User: The target is a bacterial 3'-5' exonuclease domain-containing protein.

Target sequence: MNIVYFDLETQNTFDDVGGRNHIADLKLACGVTWSTDRNDFAVYWEKDATALIAELKSADRVIGFNNINFDYEVLRPYAPAENFRALRTTDMLADIFRTLGFRLSLDSLAKACLGAAKTADGLQSVAWFRAGELDKVAEYCKSDVDITRRVYEFGRDNGFVHYYSKLGSKLKVQVNWK

Starting minibinder: NFWSGLSNAERTAIYAGISRLAYFLVEIKPSGISKAEYEELMAFREELVELQDNPDKITEDNRRRLVAANERLAAQ

A model of the two together, with the target as the first chain:
Amino acid sequence: MNIVYFDLETQNTFDDVGGRNHIADLKLACGVTWSTDRNDFAVYWEKDATALIAELKSADRVIGFNNINFDYEVLRPYAPAENFRALRTTDMLADIFRTLGFRLSLDSLAKACLGAAKTADGLQSVAWFRAGELDKVAEYCKSDVDITRRVYEFGRDNGFVHYYSKLGSKLKVQVNWK
Amino acid sequence: NFWSGLSNAERTAIYAGISRLAYFLVEIKPSGISKAEYEELMAFREELVELQDNPDKITEDNRRRLVAANERLAAQ
């Protein structure tokens, strides 16, 4: 079974493209996968978008965070005929939202499950892209894919994930990722 | 005990309920309850957070009170 963990970074912010209804205008800066068959990362730039989508299609499972409502919408312009709903996706945010009725951040899950702190965000990633610091964009995206994988594995192995509430309480939400 | 007799779905609902109670009280902040009731629910929330790590101590009364609190807060 080839499991592919996936995240991407964009060239633009929502402010740059006129709001949250314009995800397809954000444009791919960098996509990163981690494949259980390769046991390694793969880095895809905008010119490589077709190859990235081909890897996602070949995967027995694609694991991500908000892929359905964000990442696949960023990718759609690069393959307009592609049915992204046919990808074999586990979207951790979608699963958690189905249980709770509200959204959590990946950072909250990472802190509570792993003791891991993110040192950057998507705005910083756009700034690096625009400055031509592509190695920083790729390393940030790899870090997010690694965090995504480790949060998924925690939930798979324990049957739940942790998160922190706004006031710092550590809470559990059940997941079914076995 | 009470917890051991629950299905996986019932256990999931209890943990989700604790998360929803915390969300309603901390993130949304209800406007249709008294300060005294709000403080009482905040204390109940803290009790339930501790019980997540000791689920064999979760009682039927805890679940009943949790369900009622969430129904009241969701109506806000």

Advisor: All the structures and binding effects that follow come from computation, not from measurement.

User: Verdict on Glu46Lys in the binder?

Advisor: Predicted to be strongly beneficial, so it becomes the incumbent, the design that further edits build on. Position 46, in helix 2, makes no lasting contact with the target as either residue. Elsewhere, the binder's Asn8 and Thr12 gain hydrogen bonds to the target's Gln174. The charge reversal may act indirectly, but the contacts don't show how.

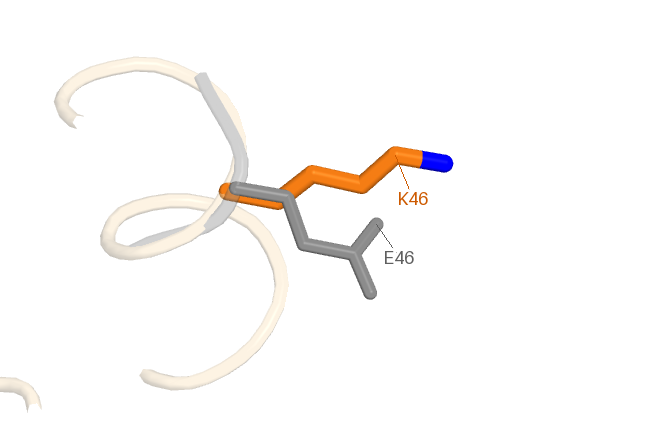
Glu46Lys, with no target residue near enough to draw; close-ups show the old side chain in gray, the new in orange and target residues in blue. These views use one predicted model apiece and draw its polar contacts as dashes; the text goes by what most predictions agree on, which may be fewer bonds.

User: Is the Ala22Asp variant worse at binding the target than the incumbent?

Advisor: No, it is predicted to be better, and it takes over as incumbent. In helix 1, alanine only grazes the target's Leu171. Aspartate rests against that leucine and hydrogen-bonds to the target's Ser165, whose hydroxyl is a natural partner for a carboxylate. The binder's Val49 also gains contact with Leu171, while Asn8 loses its bond to Gln174.

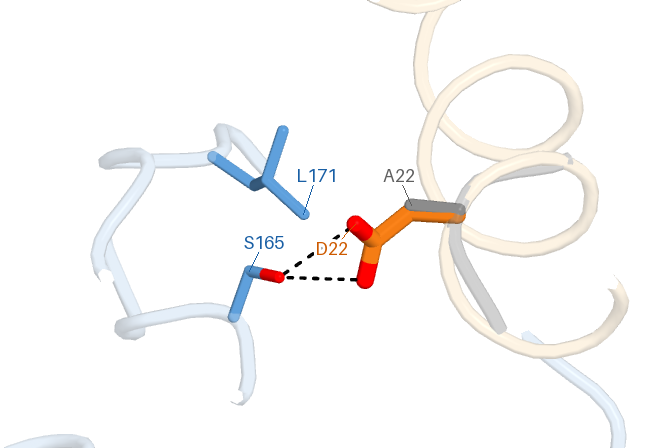
Ala22Asp with the target's Ser165 and Leu171.

User: Could you help me understand how Arg20Pro affects recognition of the target?

Advisor: Predicted recognition suffers badly. From helix 1, Arg20 hydrogen-bonds to the backbone of the target's Thr99 and Leu100 and lies against Leu100. With proline, no reliable binding pose emerges. Proline lacks arginine's reach and probably distorts the helix too.

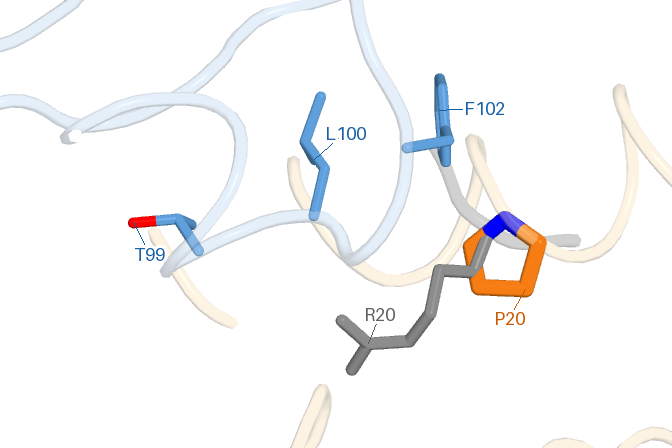
Arg20Pro laid onto the earlier design's pose, with the target's Thr99, Leu100 and Phe102.

User: Verdict on Tyr23Phe?

Advisor: Neutral in the predictions, so the incumbent stays. Either ring at this helix 1 position sits against Phe102 in a target loop, suggesting that the tyrosine hydroxyl adds little.

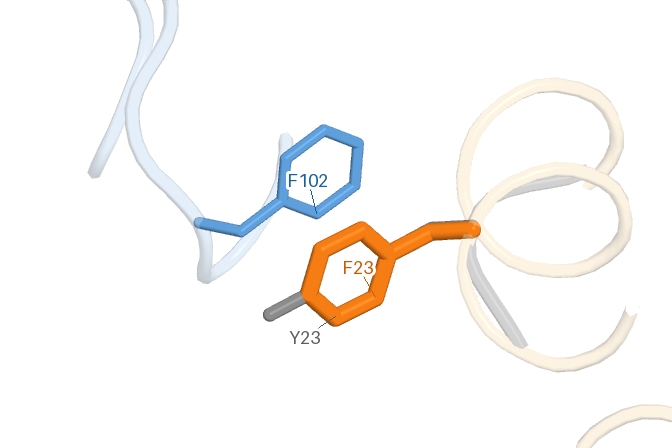
Tyr23Phe with the target's Phe102.

User: Does the Tyr23Leu variant bind worse than the incumbent?

Advisor: No, its predicted binding is equivalent, and Tyr23 stays. Leucine also meets Phe102, so a hydrophobic side chain seems sufficient without an aromatic ring. The binder's Thr12 loses its backbone hydrogen bond to Gln174, at no evident cost.

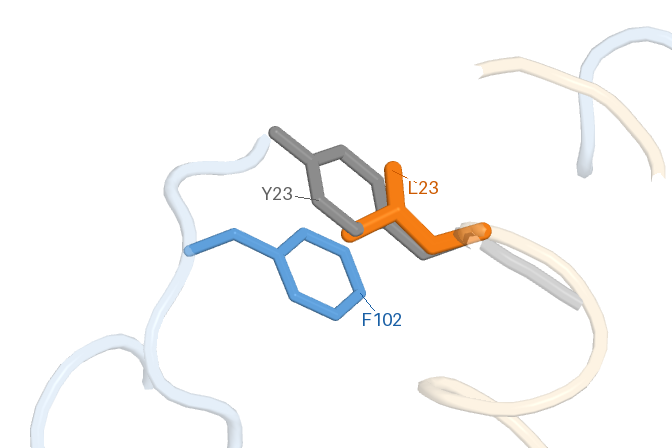
Tyr23Leu with the target's Phe102.

User: I wonder what Ser19Glu does to recognition.

Advisor: Recognition is expected to suffer severely. Ser19, in helix 1, nestles against the target's Tyr163 and hydrogen-bonds to it. The glutamate variant has no dependable pose, plausibly because a longer, charged side chain cannot fit where serine does.

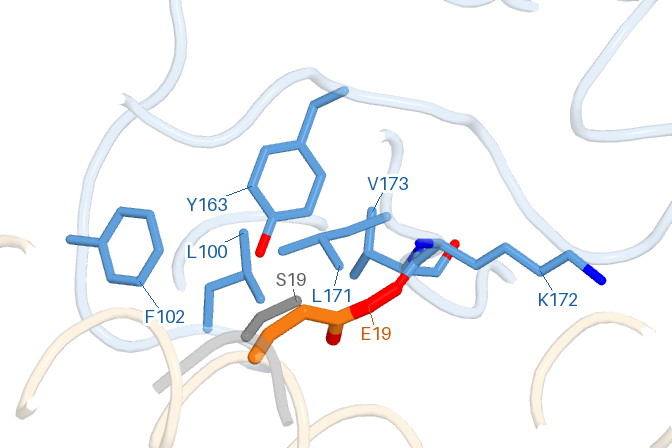
Ser19Glu with the target's Leu100, Phe102, Tyr163, Leu171, Lys172 and Val173.

User: Verdict on Tyr15Ser?

Advisor: Highly detrimental, by prediction. The ring of Tyr15, in helix 1, lies over Lys172 and Gln174 on a target strand. With serine, the binder cannot be placed with confidence. A broad ring can cover the nonpolar stems of those side chains, and serine is probably too small to do so.

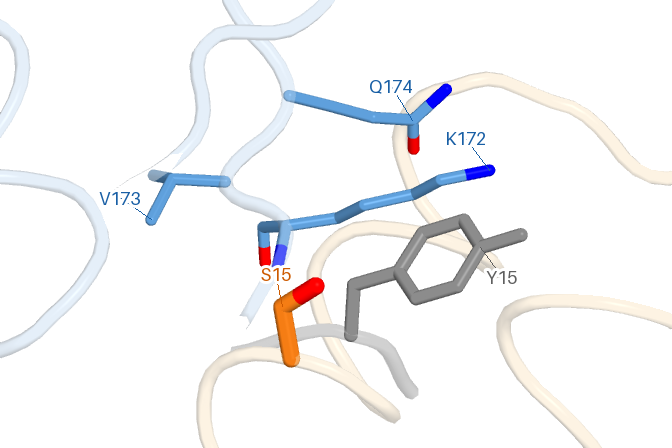
Tyr15Ser laid onto the earlier design's pose, with the target's Lys172, Val173 and Gln174.

User: Is the Gln52Val variant a worse binder than the incumbent?

Advisor: Yes, it is predicted to be far worse. From helix 2, Gln52 hydrogen-bonds to the backbone of the target's Lys170 and Lys172, bonds to Lys172 through its own backbone, and presses on Leu171. Valine yields no convincing pose. An amide can both donate and accept hydrogen bonds along a strand's edge, which a short, nonpolar side chain cannot, and that likely explains the loss.

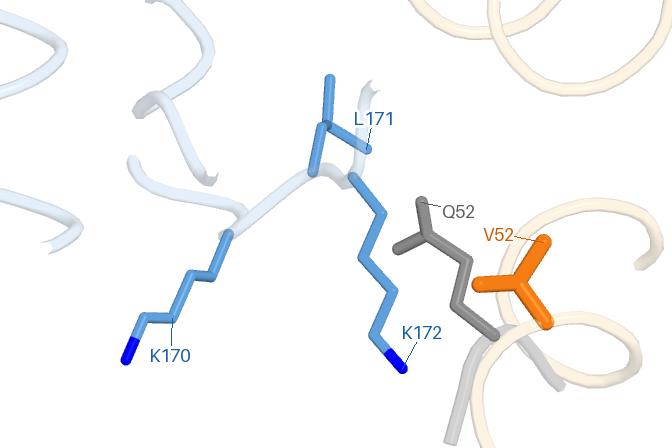
Gln52Val laid onto the earlier design's pose, with the target's Lys170, Leu171 and Lys172.

User: Can you explain the effect of Glu27Ala on recognition?

Advisor: Modelled recognition looks essentially the same, and the edit is not kept. Glu27, in helix 1, touches the target's loop residue Lys166 without forming a salt bridge. Alanine keeps that contact, so the negative charge appears dispensable.

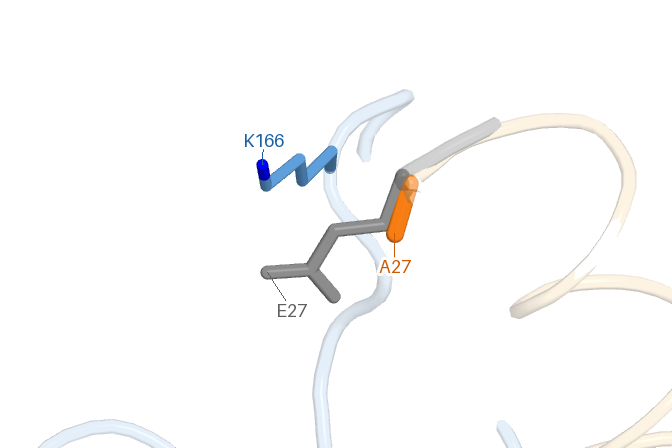
Glu27Ala with the target's Lys166.

User: Verdict on Met42Phe?

Advisor: Computed to be neutral, so Met42 stays. In helix 2, methionine just brushes the target's Leu167, whereas phenylalanine settles against it. The binder's Asn8 also regains its hydrogen bond to Gln174. The contacts don't explain why these additions bring no clear benefit.

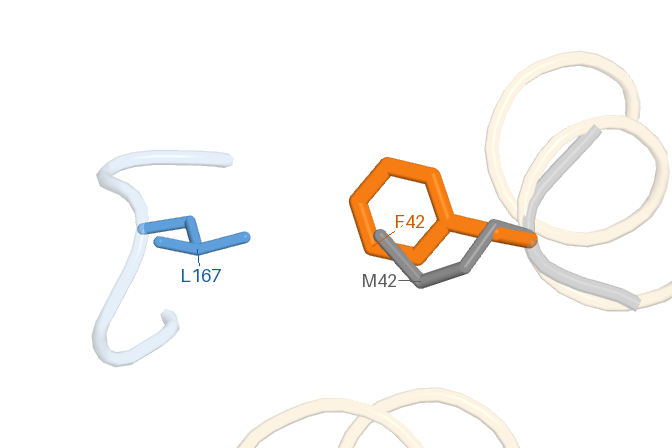
Met42Phe with the target's Leu167.

User: Does the Asp53Thr variant bind less well than the incumbent?

Advisor: Yes, its predicted binding is much worse. Asp53, in helix 2, forms a salt bridge with the target's Lys172. Threonine is uncharged, and the variant finds no trustworthy pose. This charge pair seems to matter, though threonine's weaker preference for helices could contribute.

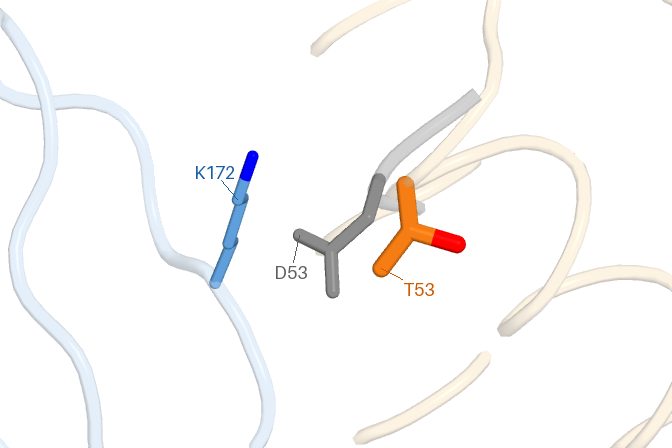
Asp53Thr laid onto the earlier design's pose, with the target's Lys172.

User: Help me understand how Arg65Lys affects recognition.

Advisor: Predicted recognition is about the same, leaving the incumbent in place. The edit preserves a positive charge in helix 3, where neither residue has a persistent contact with the target.

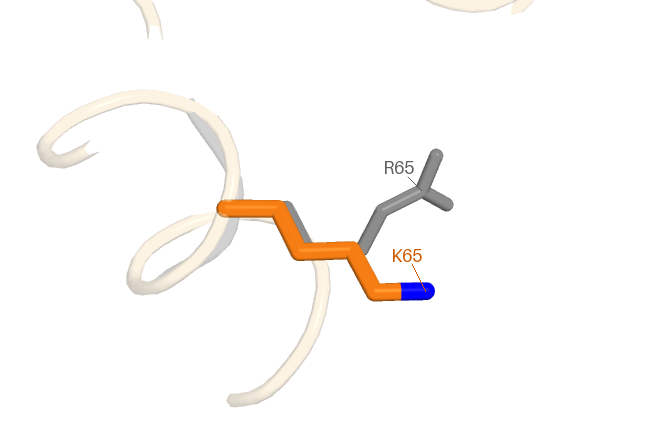
Arg65Lys, with no target residue near enough to draw.

User: Verdict on Ser19Met?

Advisor: Predicted to be very detrimental. Serine's hydrogen bond and packing with Tyr163 disappear, and methionine finds no stable contact in exchange. The binder also loses Thr12's backbone bond to Gln174 and Val26's contact with Lys166. Since both charged glutamate and uncharged methionine fare poorly, the site probably needs a small side chain, serine's particular hydrogen bond, or both.

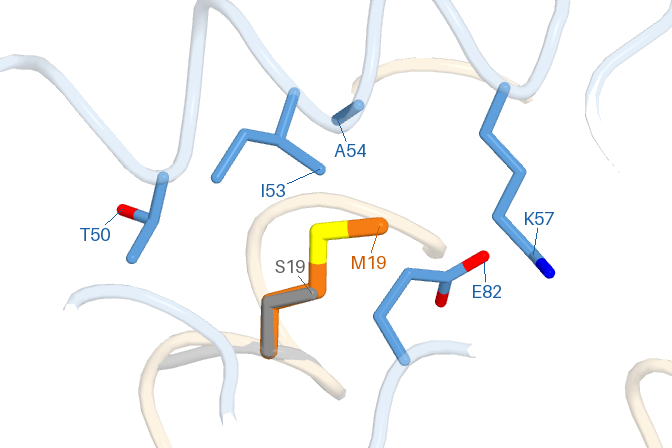
Ser19Met with the old binder laid onto the new pose, showing the target's Thr50, Ile53, Ala54, Lys57 and Glu82.

User: Is the Arg20Lys variant worse at binding than the incumbent?

Advisor: No, the two are predicted to be equivalent, and Arg20 stays. Lysine gives up the hydrogen bonds to the backbone of Thr99 and Leu100 but still lies against Leu100. Those bonds therefore look optional, and proline's cost more likely comes from a disturbed helix or the loss of a long, positive side chain.

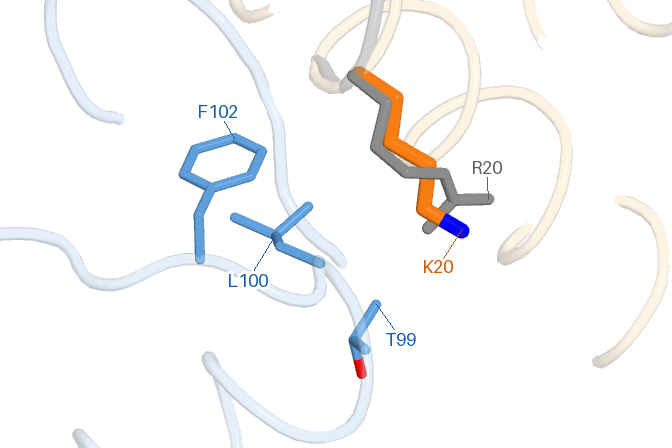
Arg20Lys with the target's Thr99, Leu100 and Phe102.

User: I wonder how Asp22Thr changes recognition.

Advisor: Recognition suffers in the prediction, so Asp22 stays. Threonine keeps the contact with Leu171 but loses the hydrogen bond to Ser165. Alanine lacks that bond too, which suggests that it, more than the packing, gives aspartate its advantage.

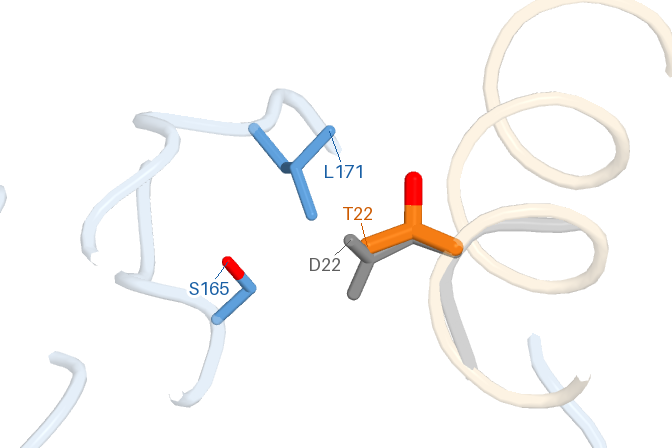
Asp22Thr with the target's Ser165 and Leu171.

User: Which design is best overall?

Advisor: The one carrying Glu46Lys+Ala22Asp. It is predicted to bind far better than the starting design, with a confidently modelled interface.

Final sequence: NFWSGLSNAERTAIYAGISRLDYFLVEIKPSGISKAEYEELMAFRKELVELQDNPDKITEDNRRRLVAANERLAAQ

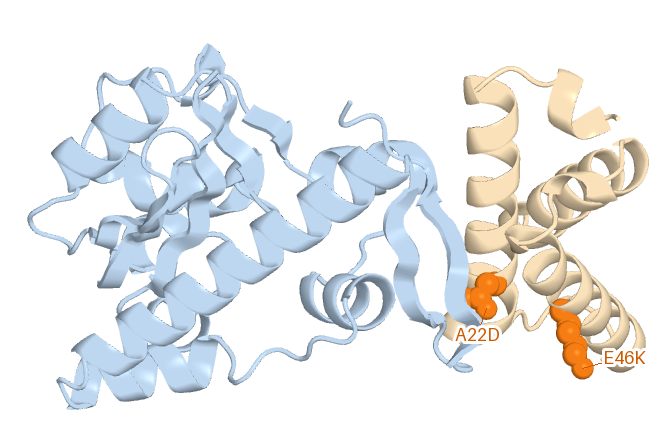
The whole final complex, with the target in pale blue, the binder in pale orange and the side chains that differ from the start as orange spheres.

User: What does this target want from a binder?

Advisor: The predictions favor two helices gripping the target's strands and loop from Tyr163 to Gln174. On binder helix 1, they favor a broad ring at 15 over Lys172 and Gln174, a small serine at 19 against Tyr163, and aspartate at 22 bonding to Ser165. Position 20 accepts arginine or lysine against Leu100, and 23 accepts tyrosine, phenylalanine or leucine against Phe102.

On helix 2, they favor glutamine at 52 to bond with the target's strand backbone, and a negative charge at 53 for Lys172. Lysine is strongly preferred to glutamate at 46, despite making no steady contact. Positions 27, 42 and 65 tolerate the edits tried.

The changes to avoid, by these predictions, are shrinking Tyr15, lengthening Ser19, putting proline at 20, and removing the side-chain hydrogen bonds or salt bridge made by Asp22, Gln52 and Asp53.